# Side-chain replacements in a minibinder against a Hyphomonas toxin

The target is a RelE/ParE family toxin from a type II toxin-antitoxin system of Hyphomonas.

Target sequence: MNVRISQQALSDLQAIYRQGVRQFGEQQATAYQQAMNEAFRFIAEFPNANRVRAEFAKPYRIHRHQAHLIFYRVEDDEVHITRIRHGREDWNPNG

Starting minibinder: HISEEERRRKRRSLLKHAANLMNSLISEASYVGMNNKEFLEVKSIIFSEEDPLENYKKAYERLKKLKKKTKDEEVKDIIEDIMSVLKELIKIEQ

The two are predicted to dock like this:
Amino acid sequence: MNVRISQQALSDLQAIYRQGVRQFGEQQATAYQQAMNEAFRFIAEFPNANRVRAEFAKPYRIHRHQAHLIFYRVEDDEVHITRIRHGREDWNPNG
Amino acid sequence: HISEEERRRKRRSLLKHAANLMNSLISEASYVGMNNKEFLEVKSIIFSEEDPLENYKKAYERLKKLKKKTKDEEVKDIIEDIMSVLKELIKIEQ
Repeated sequence: MNVRISQQALSDLQAIYRQGVRQFGEQQATAYQQAMNEAFRFIAEFPNANRVRAEFAKPYRIHRHQAHLIFYRVEDDEVHITRIRHGREDWNPNG
Repeated sequence: HISEEERRRKRRSLLKHAANLMNSLISEASYVGMNNKEFLEVKSIIFSEEDPLENYKKAYERLKKLKKKTKDEEVKDIIEDIMSVLKELIKIEQ
């Protein structure tokens, strides 16, 4: 299934990388980014392995990847990655 | 409709995700002060090399019962995620 990454999710990835560099150095931040890309490939192959959630206005799914949650939707046979947030943050899909 | 090689590859991918989720479950349960013993037993069942289909069904039912006993919302949330991956594993083994 094709994967589309929103501008917000791209910005989230950049922030995660910058923080990873500051905390753990470039080598570890790059490895984490590569693992994140593998998570996107998993979602593309198994988009329904993560259950649908309807707590907010639009249905969404969450793929748990290490310390982060990858938020996505499946529409028109495409995966739309909408946000990537730290697992202990309160996330509002409307924001 | 899929080859045996493709089924093994899909199983491996889904099991890797299940392992990550089980580790998150055990870590979160520990963080909120819950006993991890029953979750560790479920992890052992999922990754046993004996009858995979029967093991995935058994793990699913155990997690369903454990979810009912669990009050912490994040722990329940992770349990539901694992149950969803187990459904996919059951599909590819049938």

Every structure and outcome here comes from computation, and none has been confirmed by experiment.

## D77->S and I78->L

Do these replacements damage binding?

Prediction: They don't; binding improves. S77 gives up aspartate's salt bridges with target R51, R53 and R64 but still hydrogen-bonds to R51. L78 rests against target R64, which isoleucine only grazes, so better packing may explain the gain. This variant becomes the template, the design on which the next replacements are made.

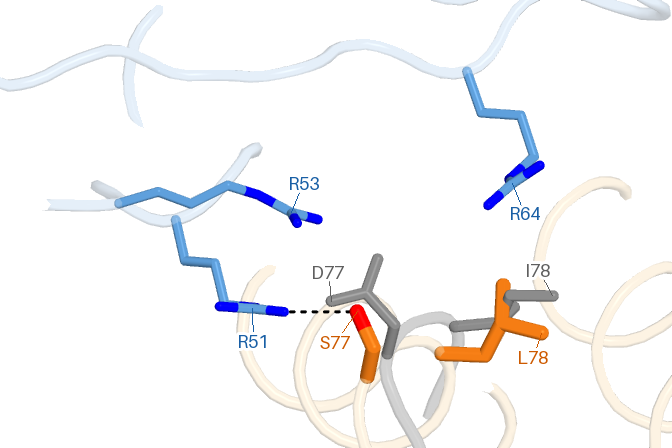
D77->S and I78->L beside target R51, R53 and R64, with old side chains gray, new ones orange and target residues blue. In every panel, a dashed line is a polar contact in that particular model; some don't hold up in repeat predictions, and the text doesn't count them.

## E74->K and E88->L

Is binding enhanced by this pair?

Prediction: No, it is diminished. Reversing the charge at binder position 74 removes a salt bridge with target R64, and L88 touches target A49 but no longer N48. Binder S84 also loses its hydrogen bonds to the target backbone. Any of these losses could contribute, and the template stays.

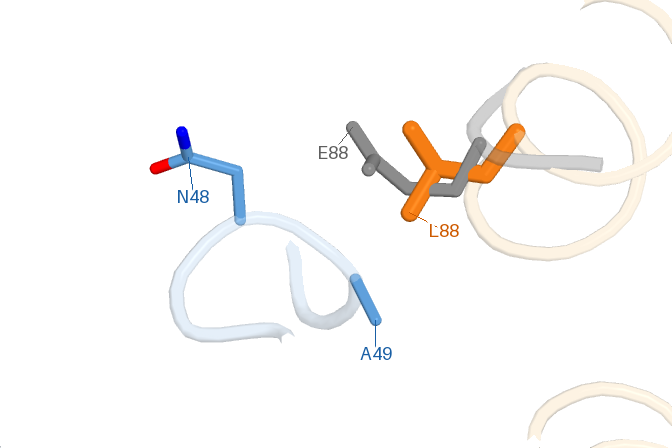
E88->L beside target N48 and A49.

## L14->F and E88->F

Does this variant gain or lose affinity?

Prediction: It loses a great deal and is dropped. Both rings keep the old contacts, and F14 also reaches target A49. Yet binder S13 leaves target F46, and binder S84 leaves target R51, suggesting that the added bulk shifts the fit.

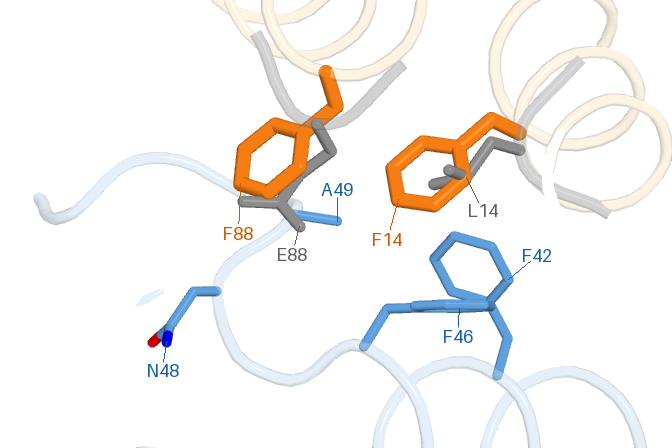
L14->F and E88->F with target F42, F46, N48 and A49.

## L21->I, E80->F and E88->Q

With these replacements, would the binder hold on more firmly?

Prediction: No, less firmly, so the template stands. I21 loses leucine's contact with target R64, and F80 touches target R51 without glutamate's salt bridge. Q88 keeps the same partners, while binder S77 and S84 each lose a hydrogen bond with target R51.

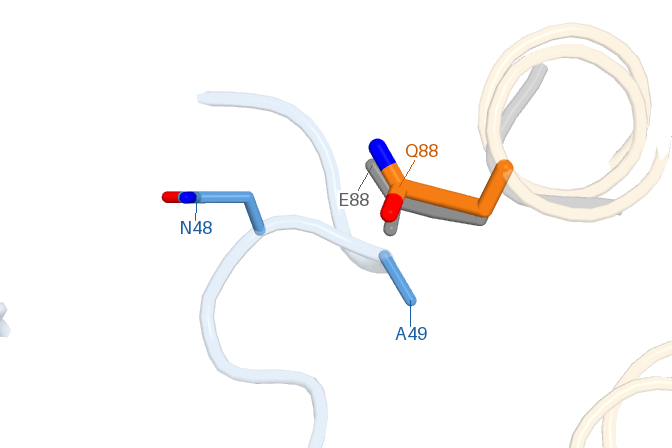
E88->Q beside target N48 and A49.

## S13->L and E80->L

Do two leucines tighten or loosen the modelled complex?

Prediction: They tighten it, and both enter the template. Serine meets only target F46, whereas L13 covers F42 too, a natural setting for a hydrophobic side chain. L80 gives up the salt bridge with target R51 but still lies against it. Either replacement could supply the gain.

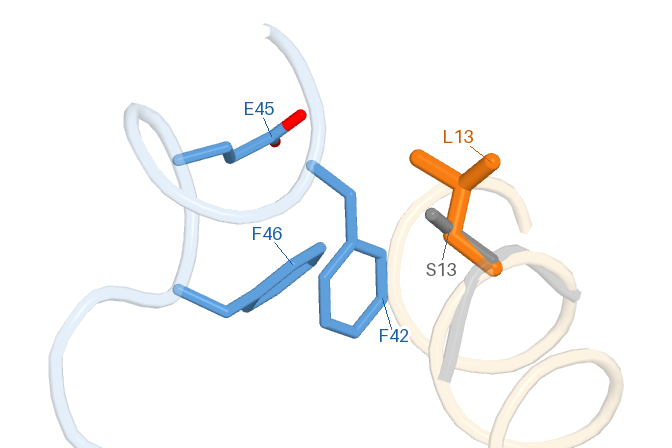
S13->L with target F42, E45 and F46.

## L14->E and S77->D

Suppose we can afford only variants that improve binding. Does this one qualify?

Prediction: It doesn't; binding falls sharply. The binder cannot be placed reliably, so its new contacts are unknown. In the template, L14 lies against target F42 and F46, and S77 hydrogen-bonds to target R51. Burying a charge against those aromatic rings is a plausible cause.

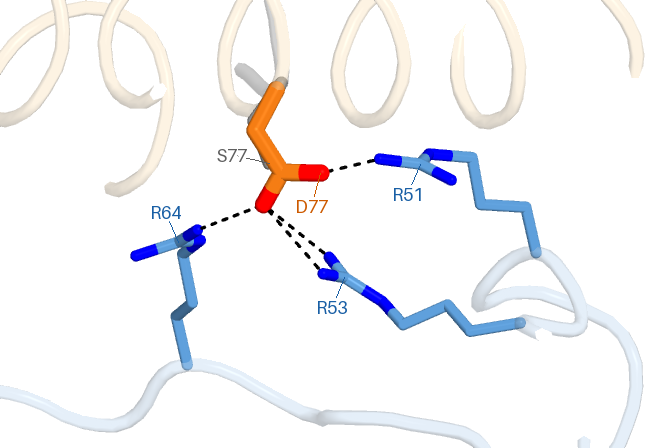
S77->D with target R51, R53 and R64.

## S24->F, E49->K and E73->P

Does this trio harm binding?

Prediction: It doesn't; binding is stable. F24 reaches target R64, where serine has no lasting contact, but brings no evident benefit. Binder positions 49 and 73 have no regular target partner before or after. The template is unchanged.

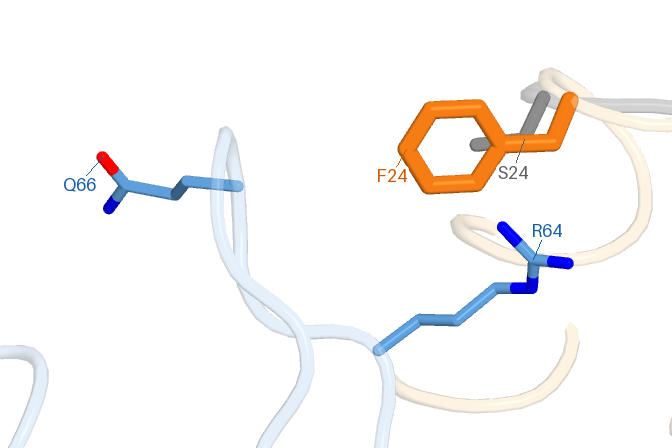
S24->F near target R64 and Q66.

## E28->W and E74->Q

Does replacing these glutamates enhance binding?

Prediction: No, it is essentially unaltered, and neither replacement is kept. W28 trades a salt bridge with target R88 for contact with target W91, while Q74 gives up the bridge to target R64. The bridges may be dispensable, or the new packing may offset their loss.

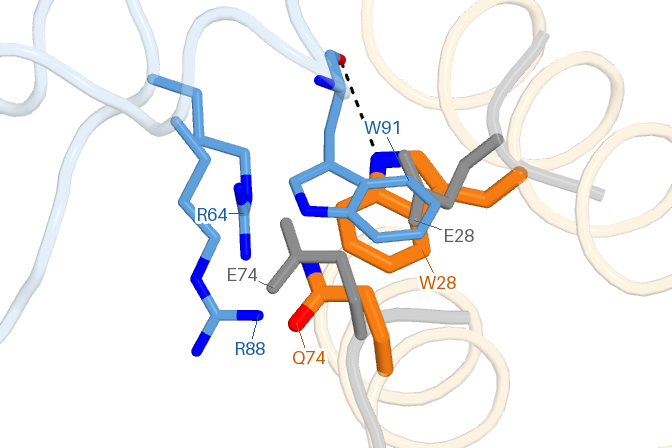
E28->W and E74->Q with target R64, R88 and W91.

## K10->I and L80->F

Is affinity gained or lost relative to the template?

Prediction: Much is lost, and the variant is set aside. I10 and F80 retain their respective target partners, F46 and R51, so their own contacts explain little. The cost may be indirect: binder S77 and S84 lose backbone hydrogen bonds with target R51 and A49, respectively.

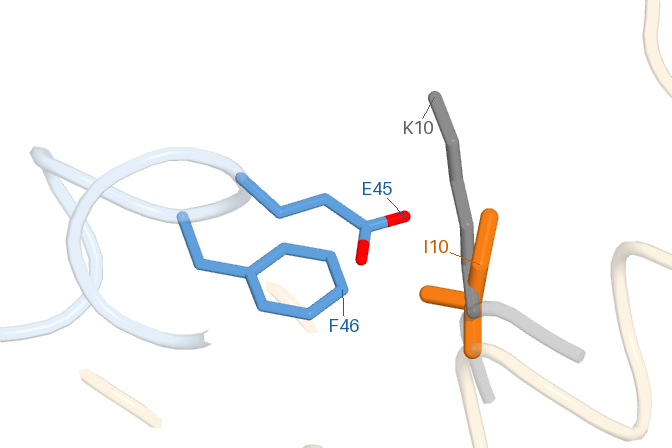
K10->I beside target E45 and F46.

## H17->Y, S24->M and Y31->R

Would this variant grip the target more firmly?

Prediction: Yes, more firmly, and it becomes the template. Y17 keeps histidine's contacts with target F42, N50 and H63, adding hydrogen bonds to H63 and the R64 backbone. Binder M24 and S77 newly engage target R64, while R31 loses a glancing contact with target R88. Y17, with its ring and hydroxyl, seems the likeliest contributor, though it is not tested alone.

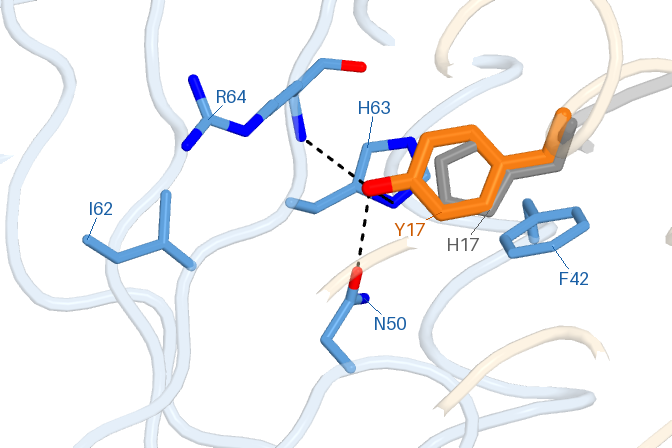
H17->Y among target F42, N50, I62, H63 and R64.

## L13->A and S77->D

Does this pair tighten or loosen the complex?

Prediction: Neither; the modelled complex is about as tight. A13 touches target F46 but no longer F42, while D77 restores salt bridges with target R51, R53 and R64. The effects may cancel, or both may be small. The template keeps L13 and S77.

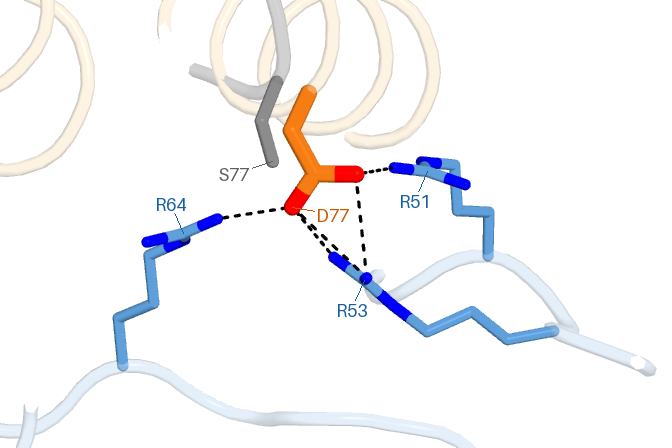
S77->D beside target R51, R53 and R64.

## L14->V and L80->Y

If only improved binding earns a place, does this variant get one?

Prediction: It doesn't; binding is flat. V14 still meets target F42 and F46, and Y80 still meets target R51. A smaller aliphatic residue thus seems acceptable at binder position 14, and a ring is not necessarily harmful at 80.

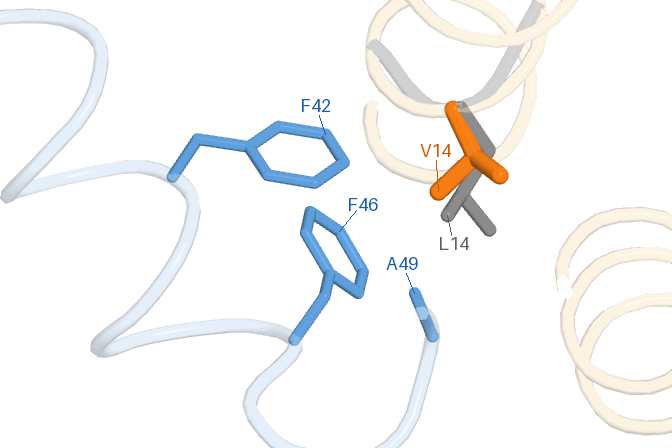
L14->V with target F42, F46 and A49.

## L13->A, Y17->D and M24->R

Do these replacements damage binding?

Prediction: They do; binding suffers severely, and the template stays. No dependable arrangement of the complex emerges. A13 is tolerated in an earlier variant, so suspicion falls on D17, which removes the ring against target F42 and H63, and R24, which could repel target R64.

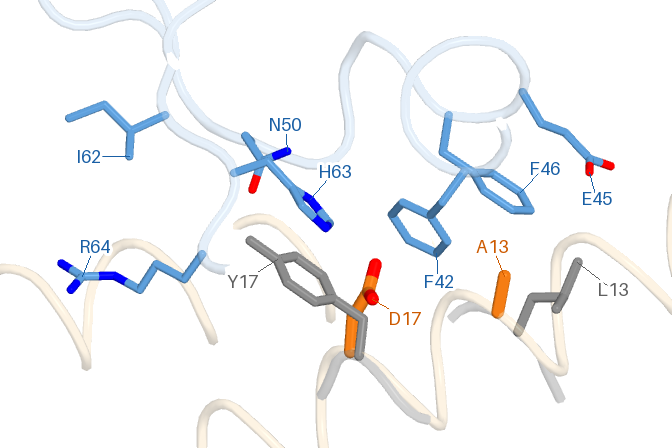
Y17->D and L13->A laid onto the template's pose, near target F42, F46, N50, H63 and R64.

## N36->P, E49->P and D51->N

Is binding enhanced by these loop replacements?

Prediction: No, it is much the same, and none is kept. Neither the old nor the new residues engage the target consistently. Binder S77 gains a hydrogen bond to target R53, without apparent effect.

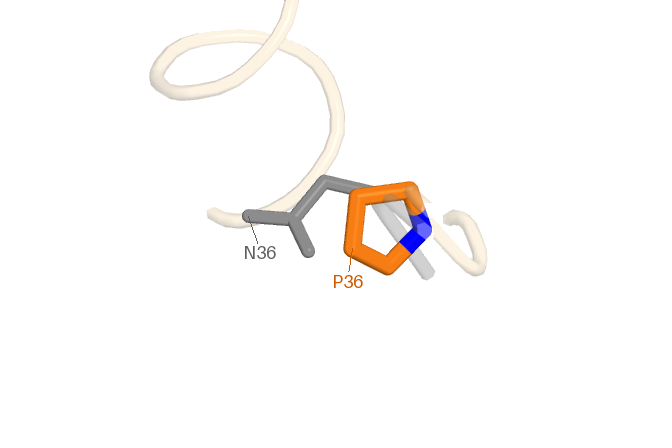
N36->P, with no target residue close enough to draw.

## S48->N and K87->E

Does the binder gain or lose affinity here?

Prediction: Neither; affinity is conserved. Both binder positions lack a lasting target contact before and after, which probably explains why even a charge reversal passes unnoticed. The template remains.

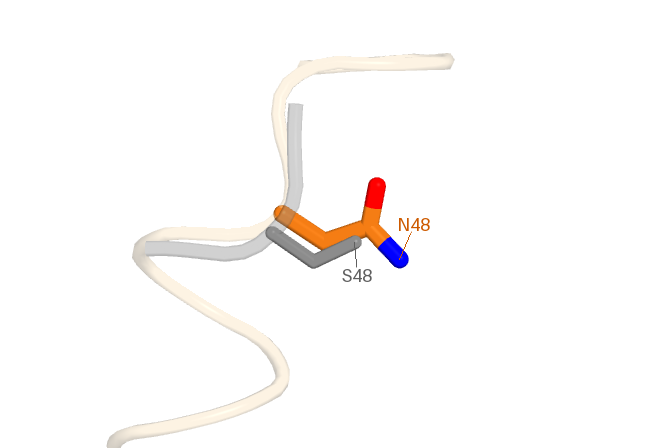
S48->N, with no target residue near enough to show.

## L80->M and E88->M

Would two methionines hold the target more firmly?

Prediction: No, about as firmly as before, so neither is adopted. M80 takes over leucine's contact with target R51. M88 keeps target N48 and A49 and adds F46, suggesting that glutamate's charge is not essential there.

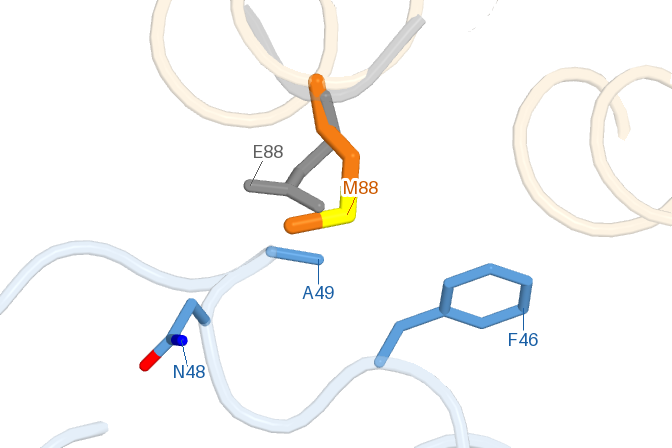
E88->M with target F46, N48 and A49.

## R9->F and L14->Y

Do these aromatic residues tighten or loosen the modelled complex?

Prediction: They loosen it greatly and are discarded. F9 forfeits the salt bridge with target E45. Y14 keeps target F42 and F46 and extends to A49, which binder E88 no longer touches. Crowding, the lost bridge or both may be responsible.

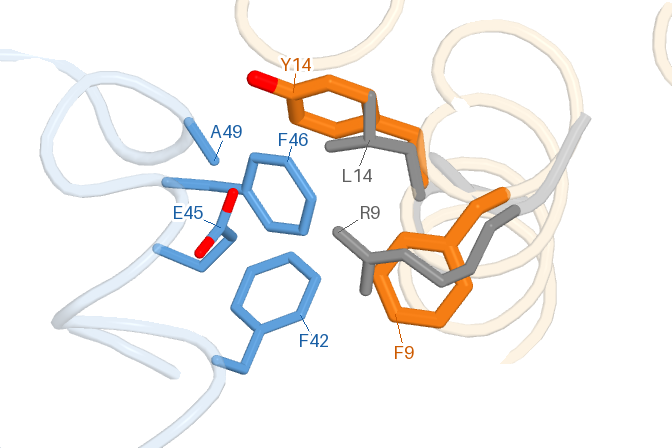
L14->Y and R9->F with target F42, E45, F46 and A49.

## L21->F and L78->I

On a budget reserved for better binding, does this pair qualify?

Prediction: It doesn't; binding goes down. F21 keeps target R64 and adds H63, but binder Y17 loses its hydrogen bonds to target N50 and H63, perhaps displaced by the new ring. I78 only brushes target R64, undoing leucine's closer packing.

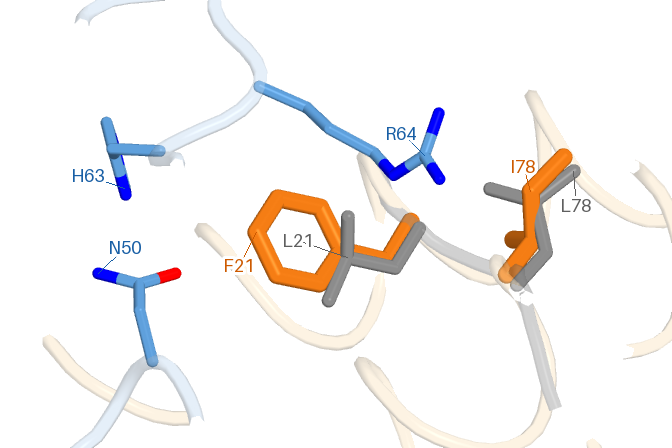
L21->F and L78->I with target N50, H63 and R64.

## What does this target want from a binder?

The best design carries S13->L, H17->Y, S24->M, Y31->R, D77->S, I78->L and E80->L, and is predicted to bind far better than the start.

Final sequence: HISEEERRRKRRLLLKYAANLMNMLISEASRVGMNNKEFLEVKSIIFSEEDPLENYKKAYERLKKLKKKTKDEEVKSLILDIMSVLKELIKIEQ

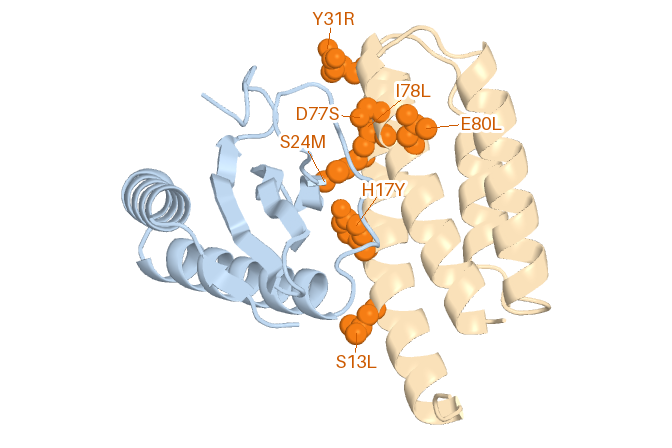
The final complex, with the target pale blue, the binder pale orange and side chains that differ from the start as orange spheres.

Every variant combines replacements, so preferences at single positions remain inferences.

On binder helix 1, the predictions favor aliphatic side chains against target F42 and F46: leucine at 13, and leucine or valine at 14. They favor tyrosine at 17 for packing and hydrogen bonding around target N50 and H63. Binder L21 and M24 lie against target R64, and binder R9 pairs with target E45.

On helix 4, they favor meeting the target's arginines with both packing and polar contacts. Binder L78 and L80 rest on target R64 and R51, binder E74 and D81 supply salt bridges, and position 77 accepts serine or aspartate. Binder D81 and S84 are never replaced, but S84 loses hydrogen bonds to the target backbone in several poorer variants, so those bonds look worth preserving.

The predictions argue against a ring or an acid at binder position 14 and aspartate at 17 and, less clearly, against isoleucine or phenylalanine at 21 and phenylalanine at 80. Variants that change only residues outside the interface bring no predicted gain.